Interviewer: The target is a VOC domain-containing protein, with this sequence: MKMRRIDHLVLTVSDLEACKRFYHEVFDMPVIDDQTNDDVVTLRCGHQLIRLQKTDRANPLVAKHPTVGAADFCMIVGDQLEDVLHHLKSYYVEVITNEPIVKHGSEGEMRSIYLYDPDQNLLEISTYANK

The starting design is a minibinder of 76 residues: MKKMKDASPEEKEQKRRRLRYVMHNIYEKNGIPSSVDPEEFLEKEFGLTLEEYSDIVFHGTPEEKAEIDRLIRKYQ

Predicted starting complex, target first:
Amino acid sequence: MKMRRIDHLVLTVSDLEACKRFYHEVFDMPVIDDQTNDDVVTLRCGHQLIRLQKTDRANPLVAKHPTVGAADFCMIVGDQLEDVLHHLKSYYVEVITNEPIVKHGSEGEMRSIYLYDPDQNLLEISTYANK
Amino acid sequence: MKKMKDASPEEKEQKRRRLRYVMHNIYEKNGIPSSVDPEEFLEKEFGLTLEEYSDIVFHGTPEEKAEIDRLIRKYQ
């Protein structure tokens, strides 16, 4: 058996509109209408999807303990991190890290900054050193 | 503060987009209706036009930036 890639992630959110605005407006992620209903928003992040989902859905196919703020994941940005920090500050989005941290990712050494989304999910925003 | 020539339609929309995001977060935390115009709220509560706000955010002195940060945190 050979897994190829992660196709999508589902985030449990408390406020669907606030989280949609955050990912769409701050991170410029397009909103996708391919399975829109009142309690799910789908955004595109590169080749993957991020789905925002309310905890009180009738759908039984959810995480066993769908929990607001439980996600911790890394996204790769194409911009210089200094420009990303300036962008986030202009939206008054606080960044946890004062300086970028050196980390190791799937393609080698990366530089990372960290922040929280509106529902306290931990976001790592990174670029690879050779970019 | 210092000005370039008139902003393009795209640049002006980016300024509005940033302001709208910041103000809608304030509105939600304080029970202010989302129908309140962000530029009008900015002028009334911060004493700034869209252009003044944007100039301070990107090009302001440390003192000017700290004052905007203080005003935003007042609503948080």

Which part of the target are we looking at?

Designer: The site includes two helical stretches of the target, one from Arg21 to Val26 and another carrying His86, Ser90 and Tyr91, along with loop residues such as Asp28, Tyr92 and Glu94. All the structures and changes in binding here come from computation, with nothing measured.

Interviewer: Each candidate is compared with the baseline, the best design so far. What does H24W do in the binder's first helix?

Designer: It makes no appreciable predicted difference, so the start remains the baseline. The starting design cannot be placed reliably on the target, while the candidate rests its Trp24 against target Arg21. That plausible contact brings no advantage in this sequence.

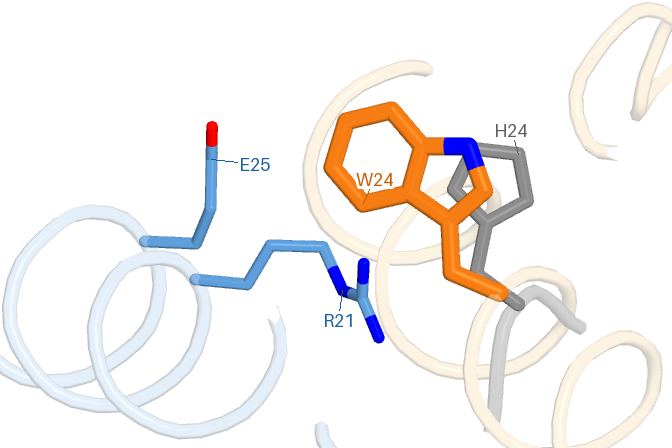
H24W is shown with the old side chain in gray, the new one in orange, and target Arg21 and Glu25 in blue. Each close-up shows one of several predicted models, with close polar atoms joined by dashes; the discussion ignores those that don't recur across predictions.

Interviewer: And V22W, in the same helix?

Designer: That is a predicted loss, and valine stays. Tryptophan is much bulkier and may be hard to accommodate, but neither design has a dependable placement, so there are no contacts to explain the result.

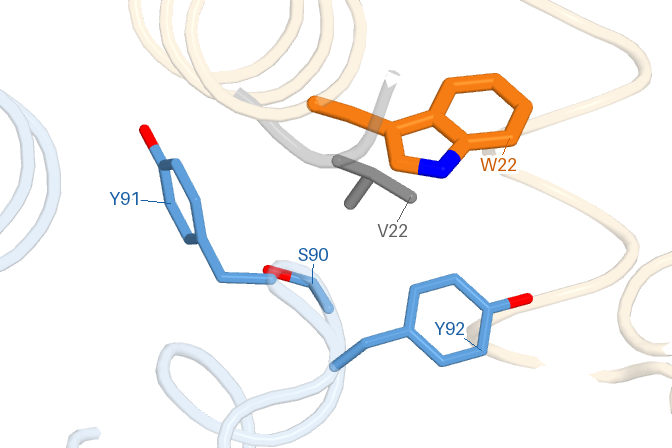
V22W is shown with target Ser90, Tyr91 and Tyr92.

Interviewer: What about F58N, in the third helix?

Designer: The predicted effect is positive, and this candidate becomes the baseline. The binder now takes up a defined position, although its Asn58 has no consistent partner on the target. Perhaps a large aromatic ring is awkward here and a small polar group is easier to fit.

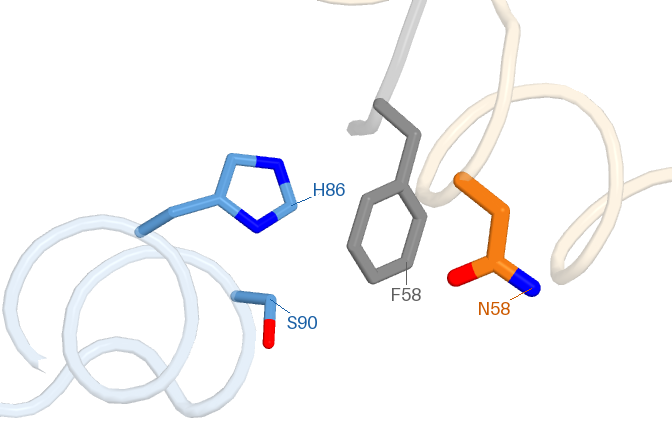
F58N is shown with target His86 and Ser90.

Interviewer: How does R17N+I72M fare?

Designer: It gives a large predicted loss and is dropped. In the baseline, binder Arg17 lies against target Glu25 and forms a salt bridge with target Asp28, while Ile72, in the binder's fourth helix, meets target Tyr92. With both replaced, the binder's position becomes uncertain. The missing charge, the altered hydrophobic shape or both could be responsible.

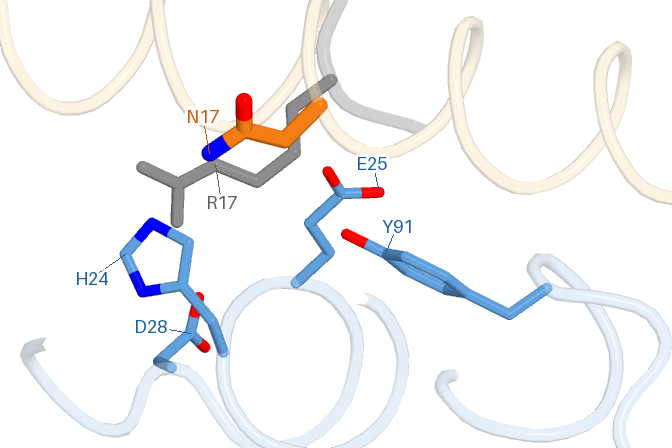
R17N is shown with target His24, Glu25, Asp28 and Tyr91.

Interviewer: What happens with K65I+Q76H, in the fourth helix and at the binder's tail?

Designer: The predicted effect is neutral, and neither mutation is kept. Neither position holds a stable contact before or after. Elsewhere, binder Arg17 trades its salt bridge to target Asp28 for one to Glu25 and a hydrogen bond to target His24, and binder Arg18 gains a hydrogen bond to target Ser90, all without net benefit.

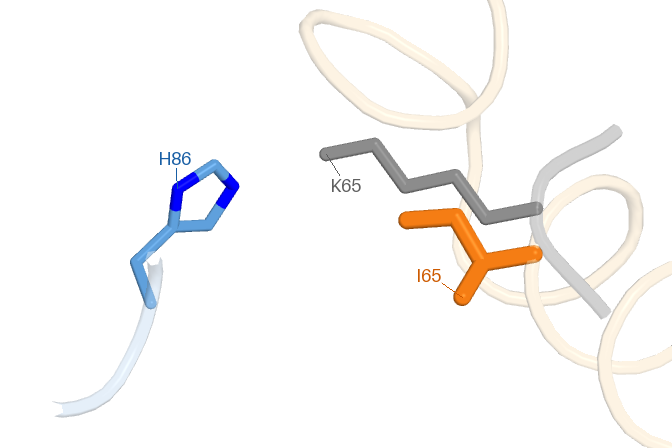
K65I is shown with target His86.

Interviewer: And R17L on its own?

Designer: The predicted effect is strongly negative, so arginine stays. Leucine cannot reproduce the salt bridge to target Asp28, and the binder no longer settles reliably on the site. This single mutation suggests that the target's acidic patch at Glu25 and Asp28 favors a long, positively charged partner.

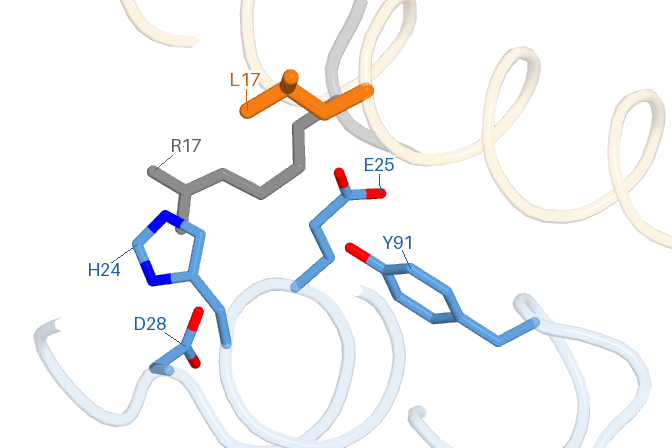
R17L is shown with target His24, Glu25, Asp28 and Tyr91.

Interviewer: What does Q14Y do, one turn earlier in that helix?

Designer: Predicted binding is about level, and the baseline stands. Binder Gln14 hydrogen-bonds to target Tyr91, whereas the tyrosine leans on that ring and bonds to target His87. Binder Arg18 gains a hydrogen bond to target Ser90, but binder Arg17 loses its contacts with the acidic patch. These changes may offset one another, so those particular arginine contacts do not seem indispensable.

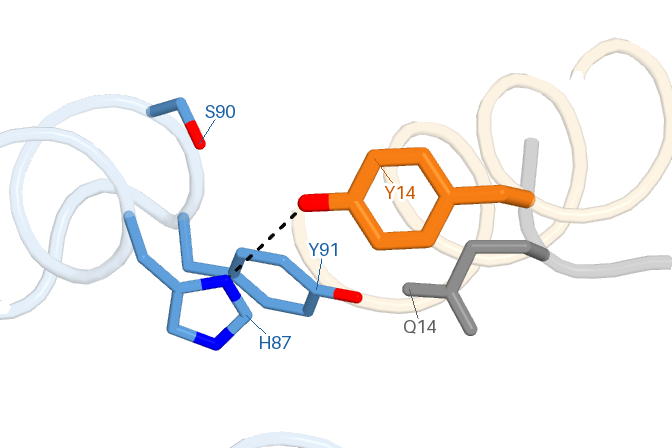
Q14Y is shown with target His87, Ser90 and Tyr91.

Interviewer: How about V22I?

Designer: There is no real predicted change, so valine remains. Both side chains sit against target Tyr91 and Tyr92, and there seems to be room for the extra carbon. Binder His24 and Asn25 also pick up contacts with target Arg21, without lifting the candidate above the baseline.

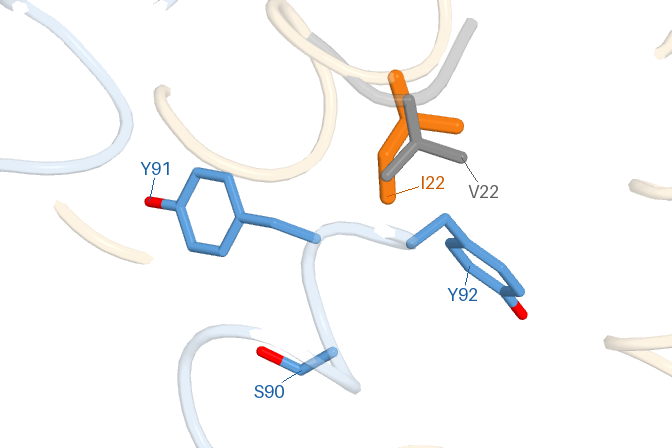
V22I is shown with target Ser90, Tyr91 and Tyr92.

Interviewer: What comes of R18Y, also in the first helix?

Designer: A large predicted loss, and the mutation is discarded. Binder Arg18 lies along target Ser90 and Tyr91, but with tyrosine there is no trustworthy arrangement of the complex. A rigid ring may be unable to follow the surface as a flexible arginine does, and losing the charge could matter too.

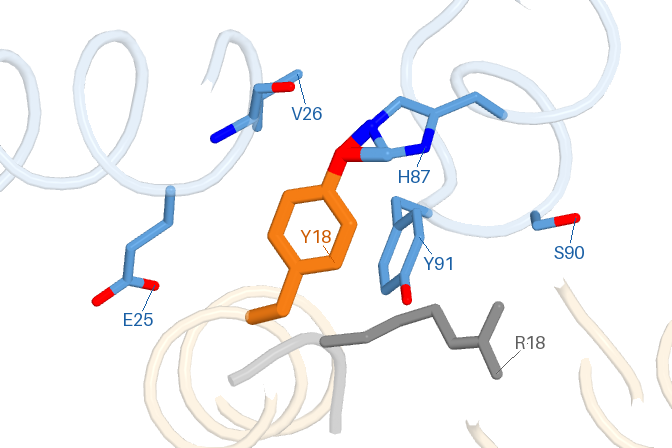
R18Y is shown with target Glu25, Val26, His87, Ser90 and Tyr91.

Interviewer: And D69P, in the fourth helix?

Designer: Its predicted effect is sharply negative, so aspartate is retained. Binder Asp69 hydrogen-bonds to target Tyr92, and the proline candidate cannot be positioned with confidence. Proline removes that bonding side chain and also lacks the backbone amide hydrogen that a helix uses, so it may disturb the helix itself.

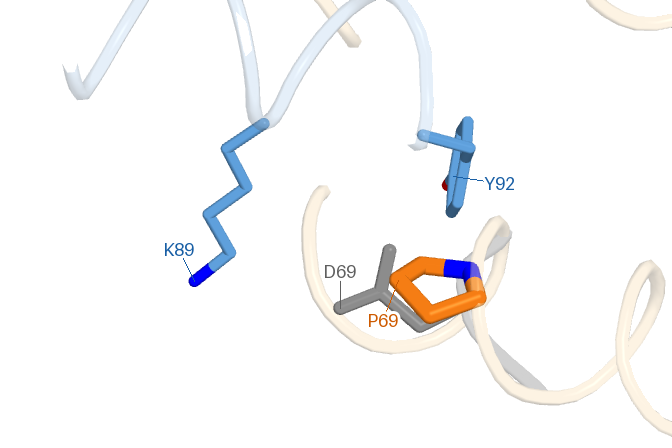
The D69P candidate is laid onto the earlier design's pose, with target Lys89 and Tyr92.

Interviewer: What does Q76L do at the tail?

Designer: It brings a predicted gain and joins F58N in the baseline. The glutamine has no lasting contact, whereas leucine settles on target Tyr92, plausibly because a nonpolar side chain suits the ring. Binder Arg73 now also meets that tyrosine and forms a salt bridge with target Glu94, while binder His24 touches target Arg21. Together these apparently outweigh the lost contacts of binder Val57 with target Ser90 and binder Asp69 with target Tyr92.

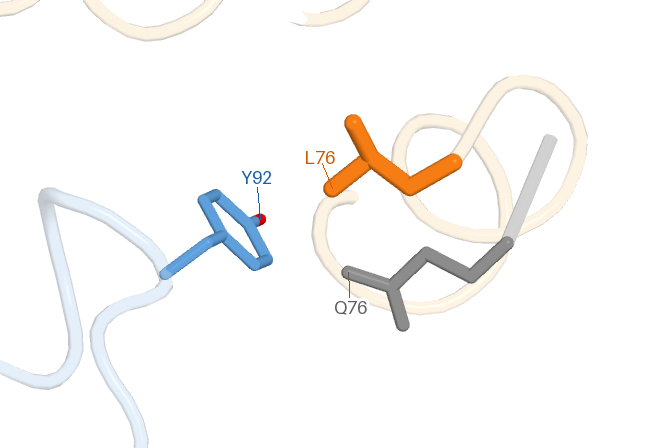
Q76L is shown with target Tyr92.

Interviewer: Back in the third helix, what about N58D?

Designer: The predicted effect is positive, and aspartate is carried forward. Binder Asn58 only grazes target His86 in the current baseline, but Asp58 hydrogen-bonds to it, and binder Arg18 adds a bond to target Ser90. Asparagine and aspartate are nearly the same size, which suggests that the charged carboxylate is the better partner for the histidine.

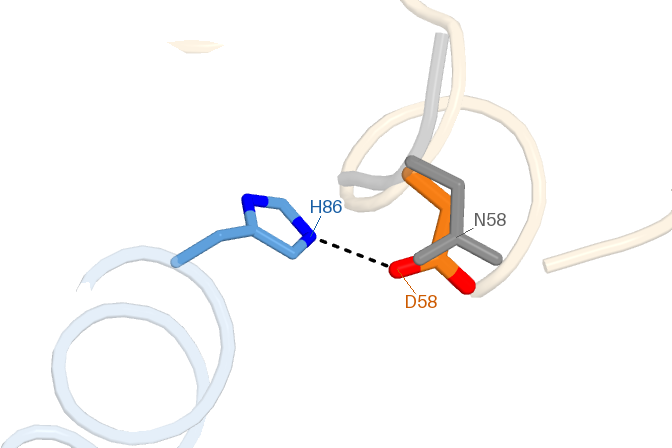
N58D is shown with target His86.

Interviewer: How does V22I behave on this baseline?

Designer: It is again neutral in the prediction and is left out. Isoleucine meets target Tyr91 and Tyr92 just as valine does. Both branch close to the backbone, which may be why they are interchangeable here.

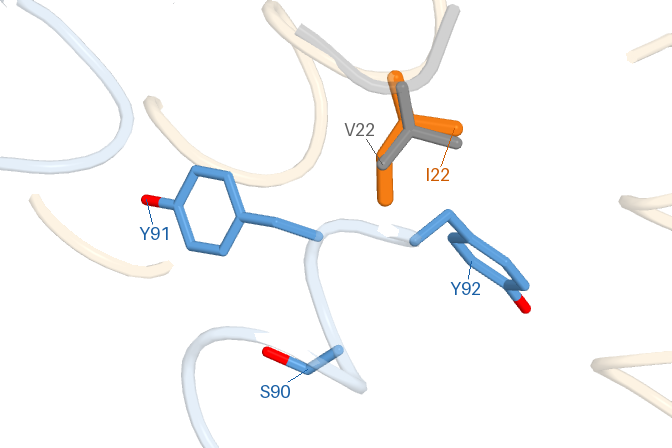
V22I is shown with target Ser90, Tyr91 and Tyr92.

Interviewer: And H24W on this baseline?

Designer: This time it is a predicted gain, and it is kept. Binder His24 both touches and hydrogen-bonds to target Arg21. Tryptophan gives up the bond but offers a broader ring, a likely match for arginine's flat, charged end. Since the same mutation is neutral in the starting design, its value seems to depend on the rest of the interface.

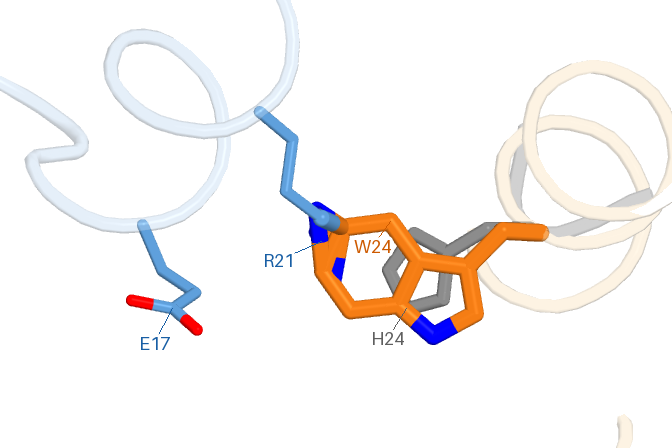
H24W is shown with target Glu17 and Arg21.

Interviewer: What about S34F, in a binder loop?

Designer: Predicted binding hardly moves, so serine stays. Binder Ser34 has no regular contact, while phenylalanine reaches target Arg21. Binder Trp24 already covers that arginine, so a second ring may have little to add.

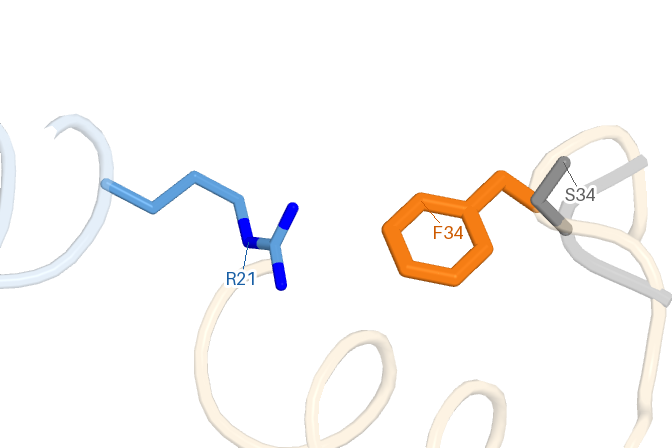
S34F is shown with target Arg21.

Interviewer: How does M1T+I68V compare?

Designer: The pair yields a predicted gain, and both mutations enter the baseline. Binder position 1 has no persistent contact in either form, and position 68, in the fourth helix, only brushes target Tyr92 before and after. The contacts do not explain the result, and neither mutation can be credited alone.

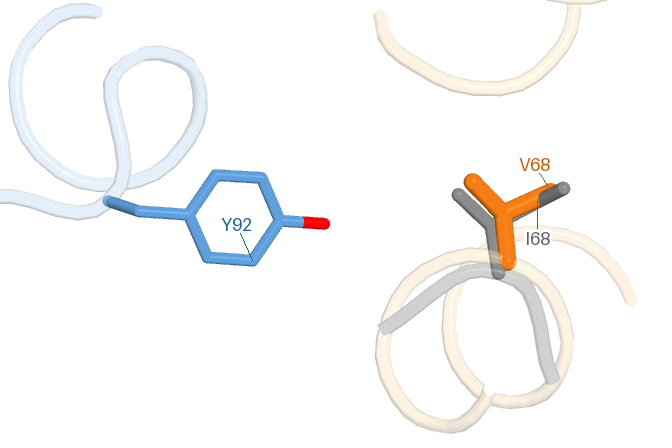
I68V is shown with target Tyr92.

Interviewer: What happens with D58E?

Designer: The predicted loss is large, and aspartate stays. The hydrogen bond to target His86 fades to a marginal contact. Binder Arg18 loses its bond to target Ser90 and binder Val57 leaves that serine, although binder Arg17 gains contact with target Glu25. The charge is unchanged, so glutamate's extra length probably upsets the fit.

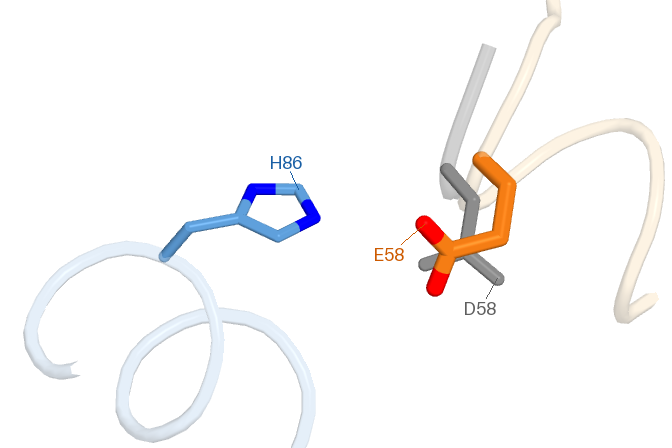
D58E is shown with target His86.

Interviewer: And W24D?

Designer: The predicted effect is negative, so tryptophan remains. Aspartate might seem a natural partner for target Arg21, but it scarcely reaches the residue that tryptophan lies against. Broad contact appears to count for more here than opposite charge.

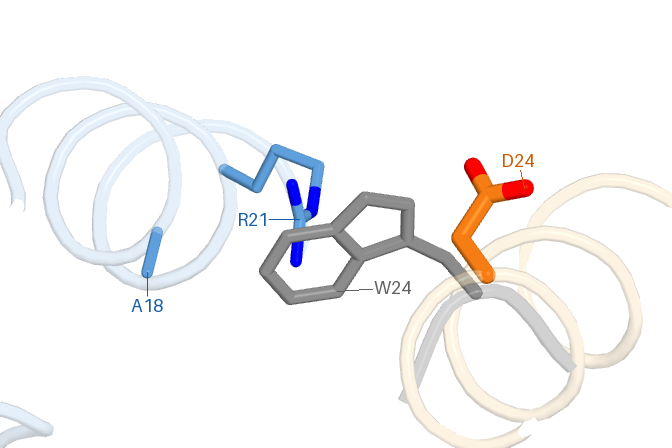
W24D is shown with target Ala18 and Arg21.

Interviewer: What about V22L+D58N?

Designer: That candidate shows a large predicted loss and is set aside. Binder Leu22 keeps valine's contact with target Tyr92 but loses Tyr91. Binder Asn58 gives up the hydrogen bond to target His86, and the bond from binder Arg18 to target Ser90 goes too. Undoing N58D probably contributes, but leucine's share cannot be separated out.

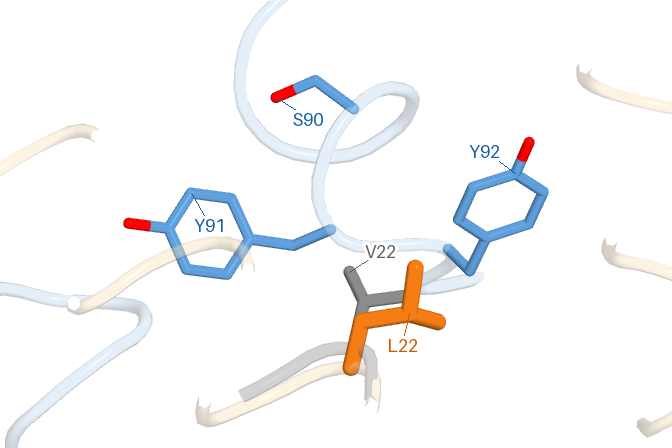
V22L is shown with target Ser90, Tyr91 and Tyr92.

Interviewer: Which design comes out best overall?

Designer: The one carrying M1T+H24W+F58D+I68V+Q76L relative to the start. It shows a large predicted gain over that design, and its interface is modelled with confidence. Its sequence is: TKKMKDASPEEKEQKRRRLRYVMWNIYEKNGIPSSVDPEEFLEKEFGLTLEEYSDIVDHGTPEEKAEVDRLIRKYL

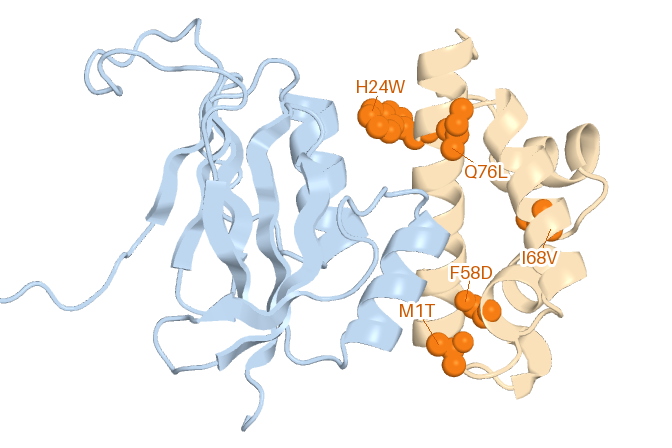
The whole final complex is shown with the target in pale blue, the binder in pale orange, and side chains that differ from the start as orange spheres.

Interviewer: So what does this target want from a binder?

Designer: The predictions favor a first helix that spans both helical stretches of the site. Binder Tyr21 lies across target Arg21, Phe22, Glu25, Val26 and Tyr91, though no mutation tests it. Arginine is favored at binder position 17, which pairs with target Glu25 in the final design, and at 18, against target Ser90 and Tyr91. Position 22 suits valine or isoleucine against target Tyr91 and Tyr92, position 24 suits tryptophan on target Arg21, and position 14 accepts glutamine or tyrosine. Binder Glu28 sits near target Asp15, a pairing of like charges whose effect is untested.

Beyond that helix, the predictions favor a short acidic side chain, aspartate, at binder position 58 for target His86. They also favor surrounding target Tyr92 with binder Ile72, Arg73 and Leu76, with the arginine reaching target Glu94.

Interviewer: And what should a binder avoid?

Designer: The predictions go against leucine at binder position 17, tyrosine at 18, tryptophan at 22, aspartate at 24, phenylalanine or glutamate at 58, and proline at 69. An added contact or a matching charge is not enough by itself. The favored side chains also have the length and shape to meet their partners while leaving the rest of the interface well seated.